The target was a cupin domain-containing protein from Gammaproteobacteria.

Target sequence: MKYSSELFLKGSEQERVKVDEGMFRQNLGFNDKLMLCRVNFETGSIGYTHAHPHSQVAYVESGAFDFTIGSETKRLVAGDCAYIPPNEQHGAVCIEAGVLLDIFSPVREDFLEDEDS

Starting nanobody, numbered sequentially along its chain: QVQLVESGGGLVQAGDSLRLSCAASGLTSKIAAMGWFRQAPGREREFVASIYRILGRTYGTDSVKGRFAISRDNAKNTMYLQMNSLKPEDTAVYYCAAQGRNGYDDRYDYWGQGTQVTVSS

Predicted complex (target, then binder):
Amino acid sequence: MKYSSELFLKGSEQERVKVDEGMFRQNLGFNDKLMLCRVNFETGSIGYTHAHPHSQVAYVESGAFDFTIGSETKRLVAGDCAYIPPNEQHGAVCIEAGVLLDIFSPVREDFLEDEDS
Amino acid sequence: QVQLVESGGGLVQAGDSLRLSCAASGLTSKIAAMGWFRQAPGREREFVASIYRILGRTYGTDSVKGRFAISRDNAKNTMYLQMNSLKPEDTAVYYCAAQGRNGYDDRYDYWGQGTQVTVSS
Repeated sequence: MKYSSELFLKGSEQERVKVDEGMFRQNLGFNDKLMLCRVNFETGSIGYTHAHPHSQVAYVESGAFDFTIGSETKRLVAGDCAYIPPNEQHGAVCIEAGVLLDIFSPVREDFLEDEDS
Repeated sequence: QVQLVESGGGLVQAGDSLRLSCAASGLTSKIAAMGWFRQAPGREREFVASIYRILGRTYGTDSVKGRFAISRDNAKNTMYLQMNSLKPEDTAVYYCAAQGRNGYDDRYDYWGQGTQVTVSS
């Protein structure tokens, strides 16, 4: 099976998957080594604290977010980013409705659909 | 519902090997990843190793790296943990766990009852 995205993707055509209350994810460009997701947040939505083995960068496309990484919390706005090392506890609270671009390496296989089904 | 049943635990001596098995049944097509966790008396449960379904990528905690290997037989819906060069500090109840495809990031929603591994010096 092919485990890479198309070379060109139109964001308006990508499926929005609800991942929690007020949070919707779109899978964008990816292969086995990296993945870009676009995540829409409503004001007050909480990306609860968790960890994963993937390296992550979260870039704020719009809105405002309070990111917590380990014991440190910072307010991030459009143009800012957070680097999340592997297995580091992290979470975010959406302060002003907006969009995060999440970059993972390697790919989040748990976000992929089975093409054989 | 997914049901997980561990087997293969036991009493062994330091330096020995064991292979743990975790058989999955029920709605197994909903499983995105499977993993092993362990809990020693008086300690918190800790992550040991995991394997993802689609690409089969594996992850493991540093303390077992090079000694433990996780694998999966998709036809049997069974995950294995090969534990080599066992040490007394590996003594714990080992739990099989599974992560669903329900959109919750990194949560293991399904758990087995555990199998005891005891490593004597």

All structures and outcomes described here were computed, and none was measured experimentally.

## Mutant 1: p.Ile54Leu

Ile54, in the binder's CDR2 loop, rested against target Tyr3 and Leu112. Replacing it with leucine was predicted to be beneficial, and the mutant became the parent sequence for the next edit. Leu54 kept both contacts and added packing and backbone hydrogen bonds with target Glu109 and Glu113, although binder Arg53 lost its salt bridge to target Asp114. Leucine branches farther from the backbone than isoleucine, which may have let the loop settle more closely.

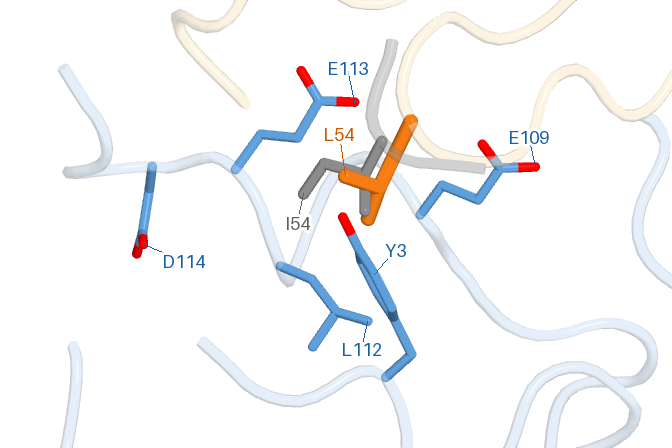
The p.Ile54Leu site with target Tyr3, Glu109, Leu112 and Glu113; close-ups show old side chains in gray, new ones in orange and target residues in blue. Throughout, dashed lines are the polar contacts of just the one model drawn; a bond that most other predictions lack is treated as absent in the text.

## Mutant 2: p.Tyr52Trp and p.Tyr104Ser

Tyr52 in CDR2 lay against target Glu109, while Tyr104 in CDR3 only grazed target Val19 and Asp20. Together, the edits were computed to be strongly unfavorable and were discarded. No reliable binding arrangement emerged. Tryptophan may have been too bulky, or serine too small, but the two effects could not be separated.

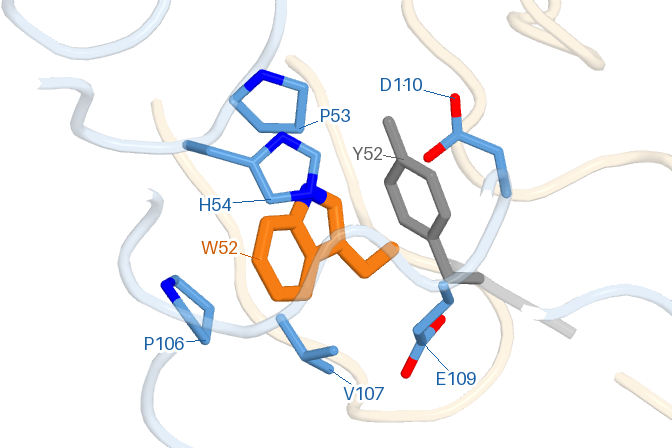
The p.Tyr52Trp site with target Pro53, His54, Glu109 and Asp110.

## Mutant 3: p.Gly103Lys and p.Asp105Ser

In CDR3, Gly103 had no lasting target contact and Asp105 just brushed target His50. Predicted affinity increased, and both edits entered the parent sequence.

Ser105 packed against target Tyr48 and His50, hydrogen bonding to His50 and to the Tyr48 backbone. Lys103 only skimmed the target. Nearby, binder Asn102 and Tyr104 formed backbone-to-backbone hydrogen bonds with target Asp110 and Val19, respectively, and Tyr104 reached target Met23. The whole loop seemed better seated, though neither edit could be credited alone.

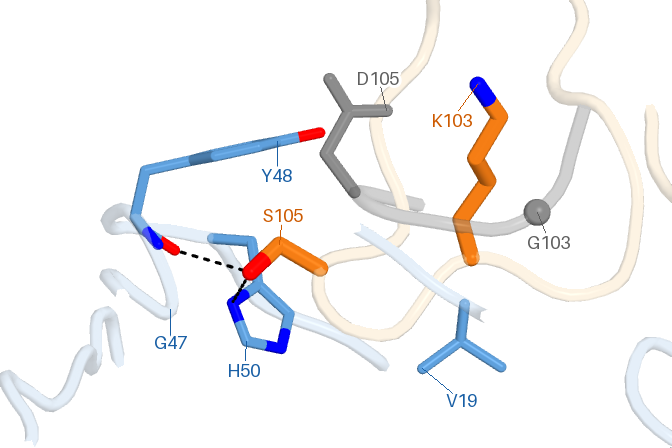
The p.Gly103Lys and p.Asp105Ser sites with target Val19, Tyr48 and His50.

## Mutant 4: p.Arg57Phe

Arg57 in CDR2 made a salt bridge to target Asp32, hydrogen bonded to its backbone and leaned on target Pro106. Phenylalanine was predicted to be deleterious, so arginine stayed. The ring still met Pro106 but could supply neither polar interaction, and binder Gly56 lost its backbone hydrogen bond to target Glu109. The site apparently needed arginine's charged tip as well as its bulk.

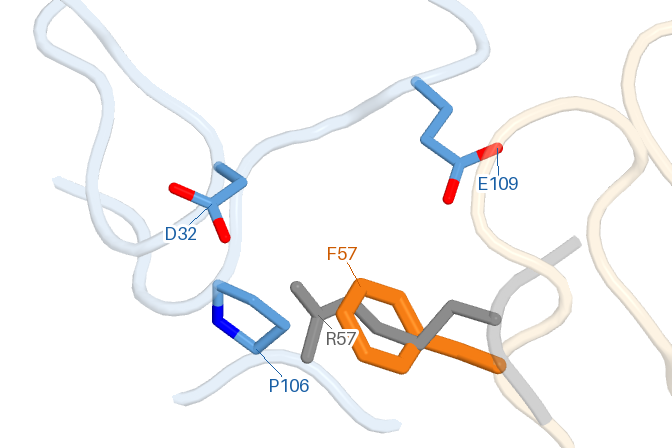
The p.Arg57Phe site with target Asp32, Pro106 and Glu109.

## Mutant 5: p.Gln99Lys

Gln99, near the start of CDR3, had no consistent partner on the target. Lysine was computed to be favorable and joined the parent sequence. Its own surroundings did not explain this, since it sat near the like charge of target Arg108. Binder Tyr104 and Ser105 both gained backbone hydrogen bonds to target Asp20, suggesting an indirect effect on loop shape.

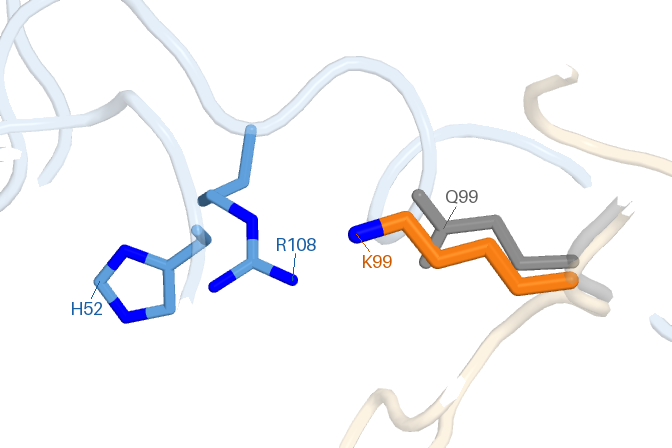
The p.Gln99Lys site with target His52 and Arg108.

## Mutant 6: p.Ser105Leu

Ser105 in CDR3 hydrogen bonded to target Asp20 through its backbone and to the target Tyr48 backbone, while nestling against Tyr48 and His50. With leucine, predicted affinity decreased, and the edit was dropped. Leu105 touched target Asp20, Gly47 and Tyr48 without those bonds, and binder Tyr104 lost its backbone bond to target His50. Hydrophobic bulk seemed a poor substitute for a small hydroxyl.

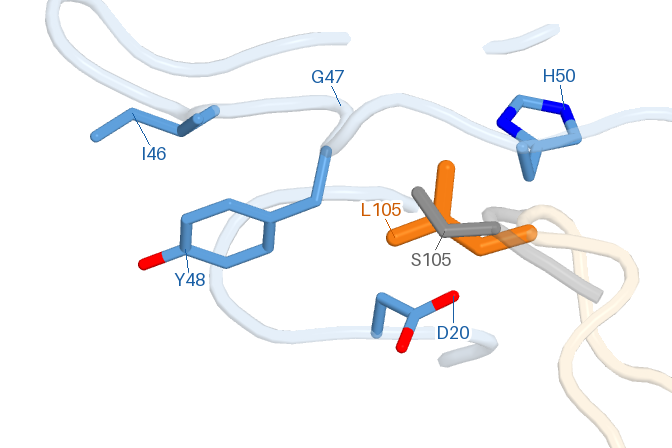
The p.Ser105Leu site with target Asp20, Gly47, Tyr48 and His50.

## Mutant 7: p.Ser29Ala

Ser29 in CDR1 made no persistent contact with the target. The edit was predicted to be neutral, and the parent sequence was left unchanged. Alanine found no partner either, so the hydroxyl probably contributed little.

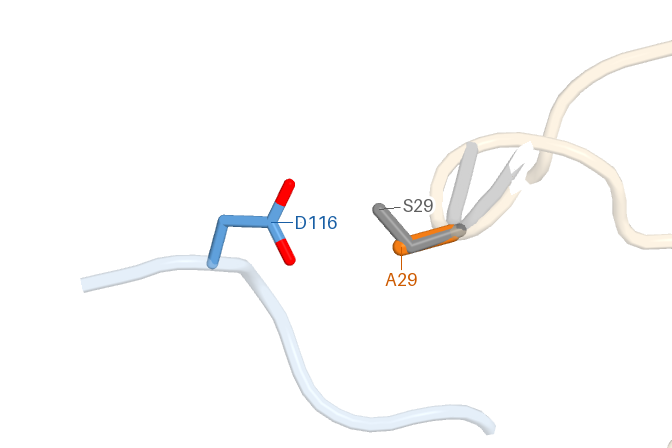
The p.Ser29Ala site with target Asp116.

## Mutant 8: p.Leu54Tyr

Leu54 in CDR2 packed against target Tyr3, Glu109 and Leu112, with a backbone hydrogen bond to Glu109. Predicted affinity decreased sharply with tyrosine, and leucine was retained. Tyr54 kept the Glu109 and Leu112 contacts and hydrogen bonded to the target Lys2 backbone, but no longer packed on Tyr3. This patch probably suited a medium aliphatic side chain better than a long aromatic one.

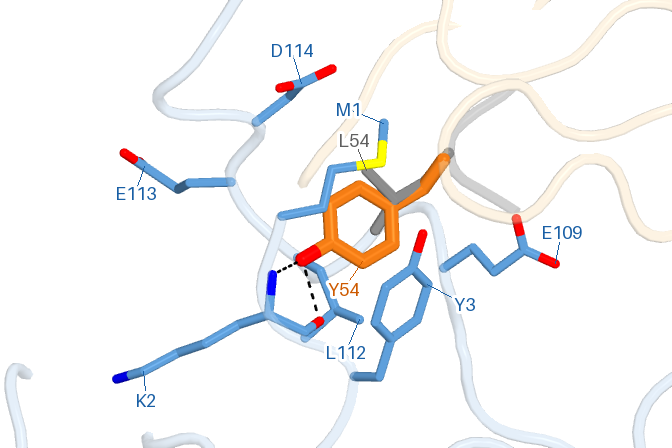
The p.Leu54Tyr site with target Lys2, Tyr3, Glu109 and Leu112.

## Mutant 9: p.Asp106His

Asp106 in CDR3 formed a salt bridge with target Arg108, despite lying near the negative charge of target Asp110. Histidine was computed to be unfavorable and was not kept. It packed against target His50 and hydrogen bonded to Arg108, but the charge pair was gone, and binder Asn102 lost its contacts with target Val17, Arg25 and Asp110. The salt bridge likely outweighed the nearby repulsion.

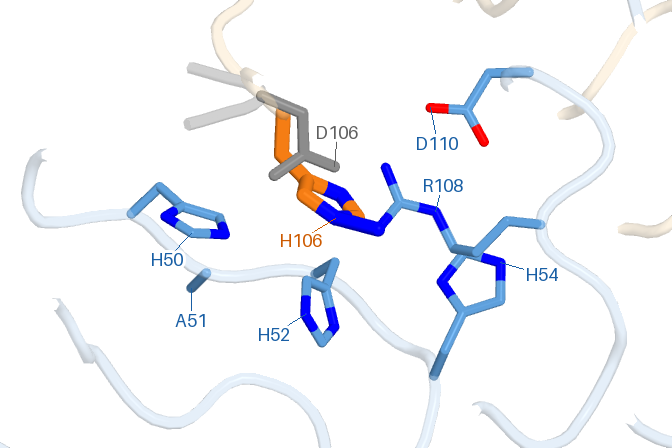
The p.Asp106His site with target His50, Arg108 and Asp110.

## Mutant 10: p.Leu55Arg

Leu55 in CDR2 sat against target Tyr3, Asp32 and Glu109, and its backbone hydrogen bonded to Glu109. Arginine was predicted to be strongly deleterious and was rejected. The complex could not be modelled with confidence, leaving no contacts to interpret. Despite the two acidic neighbors, this position may have required compact nonpolar packing.

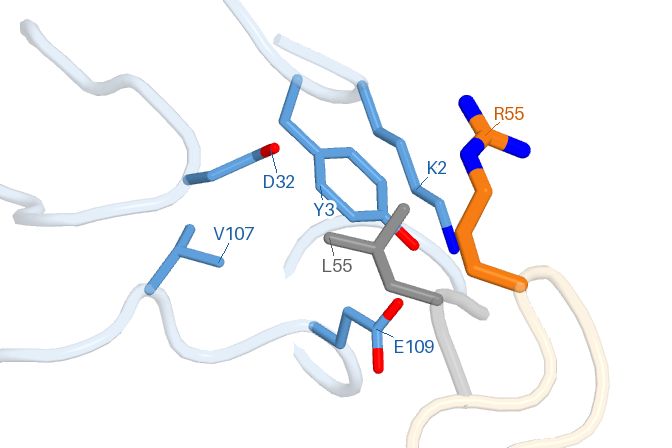
The p.Leu55Arg site with target Tyr3, Asp32 and Glu109.

## Mutant 11: p.Arg101Lys

Arg101 in CDR3 lay along target Glu113 and formed a salt bridge with it. Lysine increased predicted affinity and was carried into the parent sequence. It preserved both interactions and added a hydrogen bond to the target Asp114 backbone. Its smaller charged group may have fitted this acidic stretch more easily.

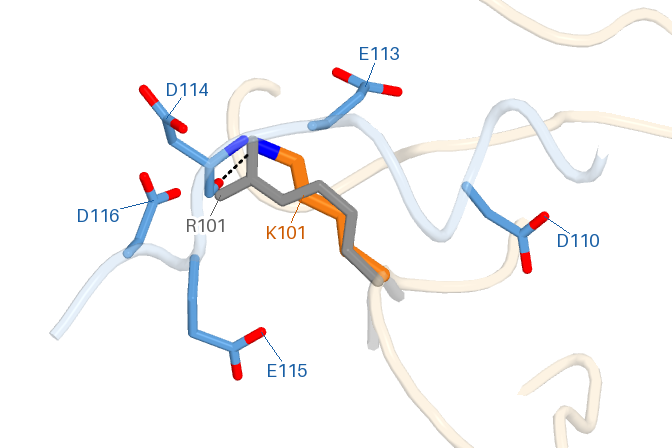
The p.Arg101Lys site with target Glu113 and Asp114.

## Mutant 12: p.Lys101Ser and p.Asp106Gly

These CDR3 residues each held a salt bridge, Lys101 with target Glu113 and Asp106 with target Arg108. The double edit was computed to be unfavorable, and the parent sequence stood. Ser101 still touched Glu113 and hydrogen bonded to its backbone, while Gly106 scarcely reached the target. Both bridges disappeared, and a new one between binder Lys99 and target Asp110 apparently did not compensate. This mutant could not show which edit mattered more.

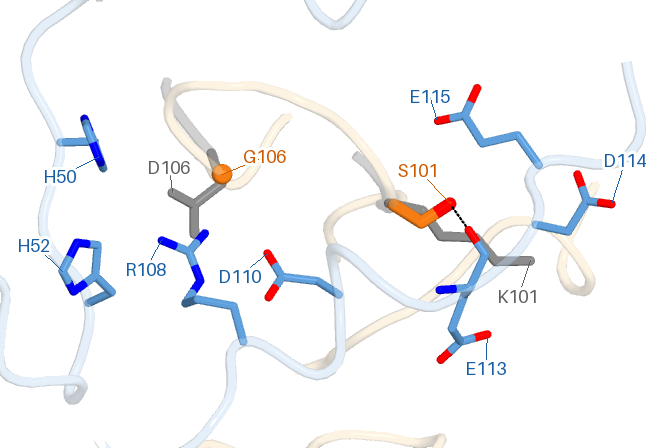
The p.Lys101Ser and p.Asp106Gly sites with target Arg108, Asp110 and Glu113.

## Mutant 13: p.Ser105Gly

Ser105 linked CDR3 to target Asp20, Tyr48 and His50. Removing its side chain caused a large decrease in predicted affinity, so serine remained. Gly105 made only glancing contact with His50. Binder Asn102 also lost its backbone bond to target Asp110, and Tyr104 lost those to target Val19 and Asp20. Taken with the leucine result, this suggested that serine's size and hydroxyl helped hold the surrounding loop in place.

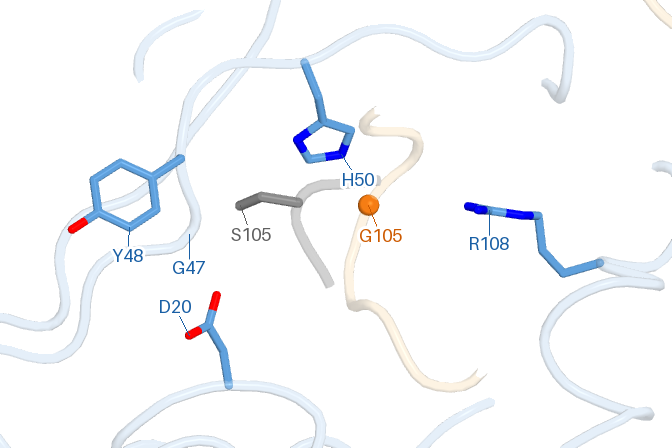
The p.Ser105Gly site with target Asp20, Tyr48 and His50.

## Mutant 14: p.Asn102Asp

Asn102 in CDR3 hydrogen bonded to target Arg25 and Glu115 and paired its backbone with that of target Asp110. Aspartate was computed to be highly unfavorable and was set aside. It gained a salt bridge with Arg25, but lost the Glu115 bond and placed negative charge near target Glu113. Binder Tyr104 also lost backbone bonds to target Asp20 and His50. A neutral amide, which both donates and accepts hydrogen bonds, probably suited these mixed charges better.

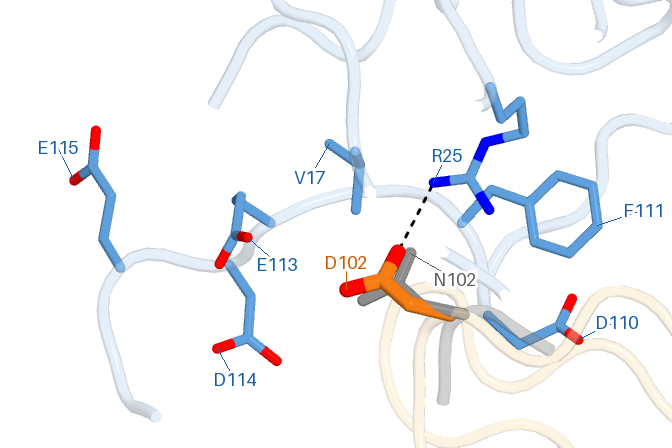
The p.Asn102Asp site with target Arg25, Asp110, Glu113 and Glu115.

## Mutant 15: p.Ile31Leu

Ile31 in CDR1 lightly touched target Glu113. Predicted affinity was essentially unchanged with leucine, and the edit was not adopted. Leu31 made no regular contact, consistent with a peripheral position.

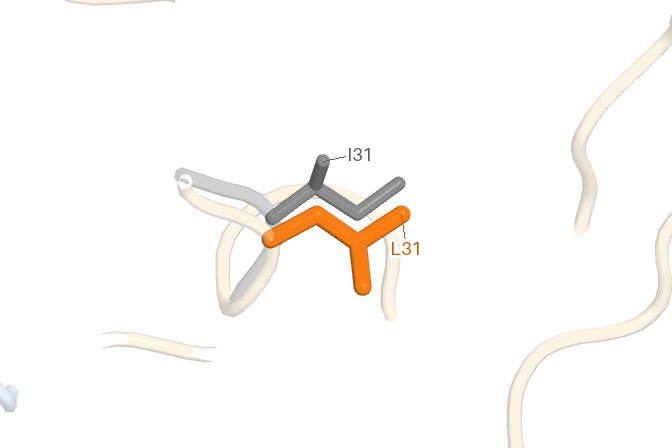
The p.Ile31Leu site, with no target residue near enough to be drawn.

## Mutant 16: p.Asp106Gly

Here the CDR3 residue Asp106, paired with target Arg108 and close to target Asp110, was changed alone. Glycine was predicted to be deleterious, so aspartate was preserved. The salt bridge vanished, along with binder Tyr104's contacts to target His50 and binder Ser105's backbone bond to target Asp20. As with histidine, losing the charge pair seemed to unsettle neighboring residues. This edit could by itself account for mutant 12, leaving the effect of p.Lys101Ser uncertain.

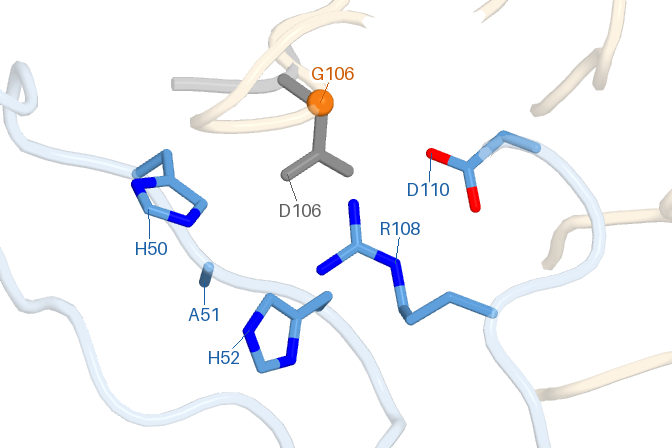
The p.Asp106Gly site with target His50, Arg108 and Asp110.

## Mutant 17: p.Ala32Gly

Binder Ala32 in CDR1 rested on target Asp110. Glycine was predicted to be beneficial and was incorporated into the parent sequence. Gly32 hardly reached Asp110. Binder Tyr52 gained packing on target Pro53, while Leu54 and Tyr104 lost packing on target Glu109 and Val39, respectively. Removing the methyl group may have allowed a better fit, but these contacts gave no clear explanation.

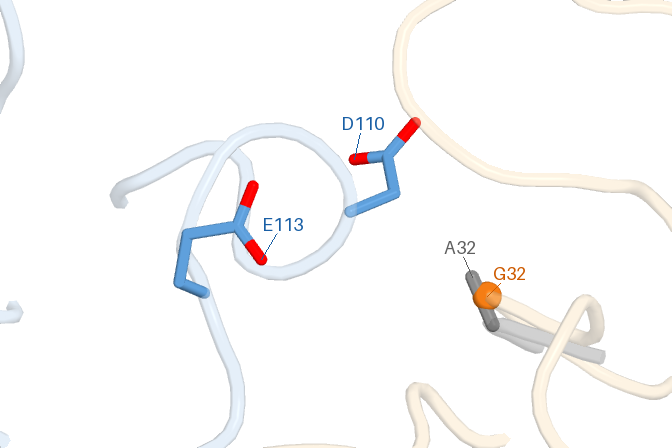
The p.Ala32Gly site with target Asp110 and Glu113.

## The resulting design

Mutant 17 was the best overall, carrying p.Ala32Gly, p.Ile54Leu, p.Gln99Lys, p.Arg101Lys, p.Gly103Lys and p.Asp105Ser. Its interface was modelled with confidence, and its predicted affinity was far above that of the starting nanobody.

Final sequence: QVQLVESGGGLVQAGDSLRLSCAASGLTSKIGAMGWFRQAPGREREFVASIYRLLGRTYGTDSVKGRFAISRDNAKNTMYLQMNSLKPEDTAVYYCAAKGKNKYSDRYDYWGQGTQVTVSS

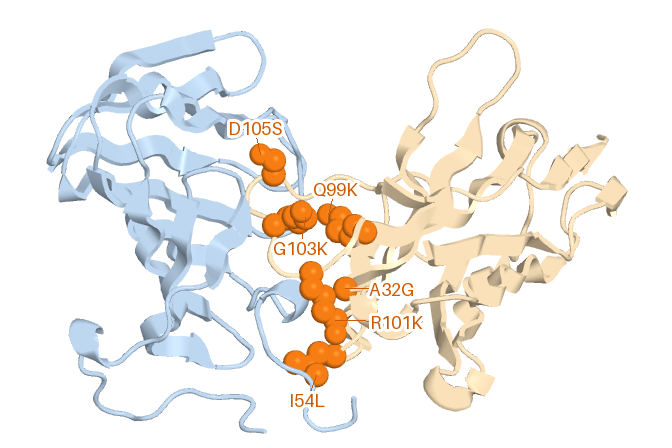
The final complex, with the target in pale blue, the binder in pale orange and side chains that differ from the start as orange spheres.

## What the predictions favored

CDR2 and CDR3 carried the interface. In CDR2, the backbone of residues 54 to 57 hydrogen bonded to target Glu109. The predictions favored leucines at 54 and 55 against target Tyr3, and arginine at 57 beside target Asp32. Binder Tyr52 and Tyr59 packed around target Pro53, though neither was tested alone.

In CDR3, they favored lysine at 101 by the target's acidic tail, neutral asparagine at 102 by target Arg25, small polar serine at 105 against target Tyr48 and His50, and aspartate at 106 opposite target Arg108. Binder Tyr104, also never edited alone, packed broadly on target Val19, Met23, Phe41 and His50. Glycine at binder position 32 and lysine at 99 seemed to help indirectly, while conservative edits at 29 and 31 mattered little.

The predictions argued against aromatic replacements at 54 or 57, arginine at 55, negative charge at 102, leucine or glycine at 105, and losing the acid at 106. A new contact was seldom enough when it cost hydrogen bonds elsewhere in the loop.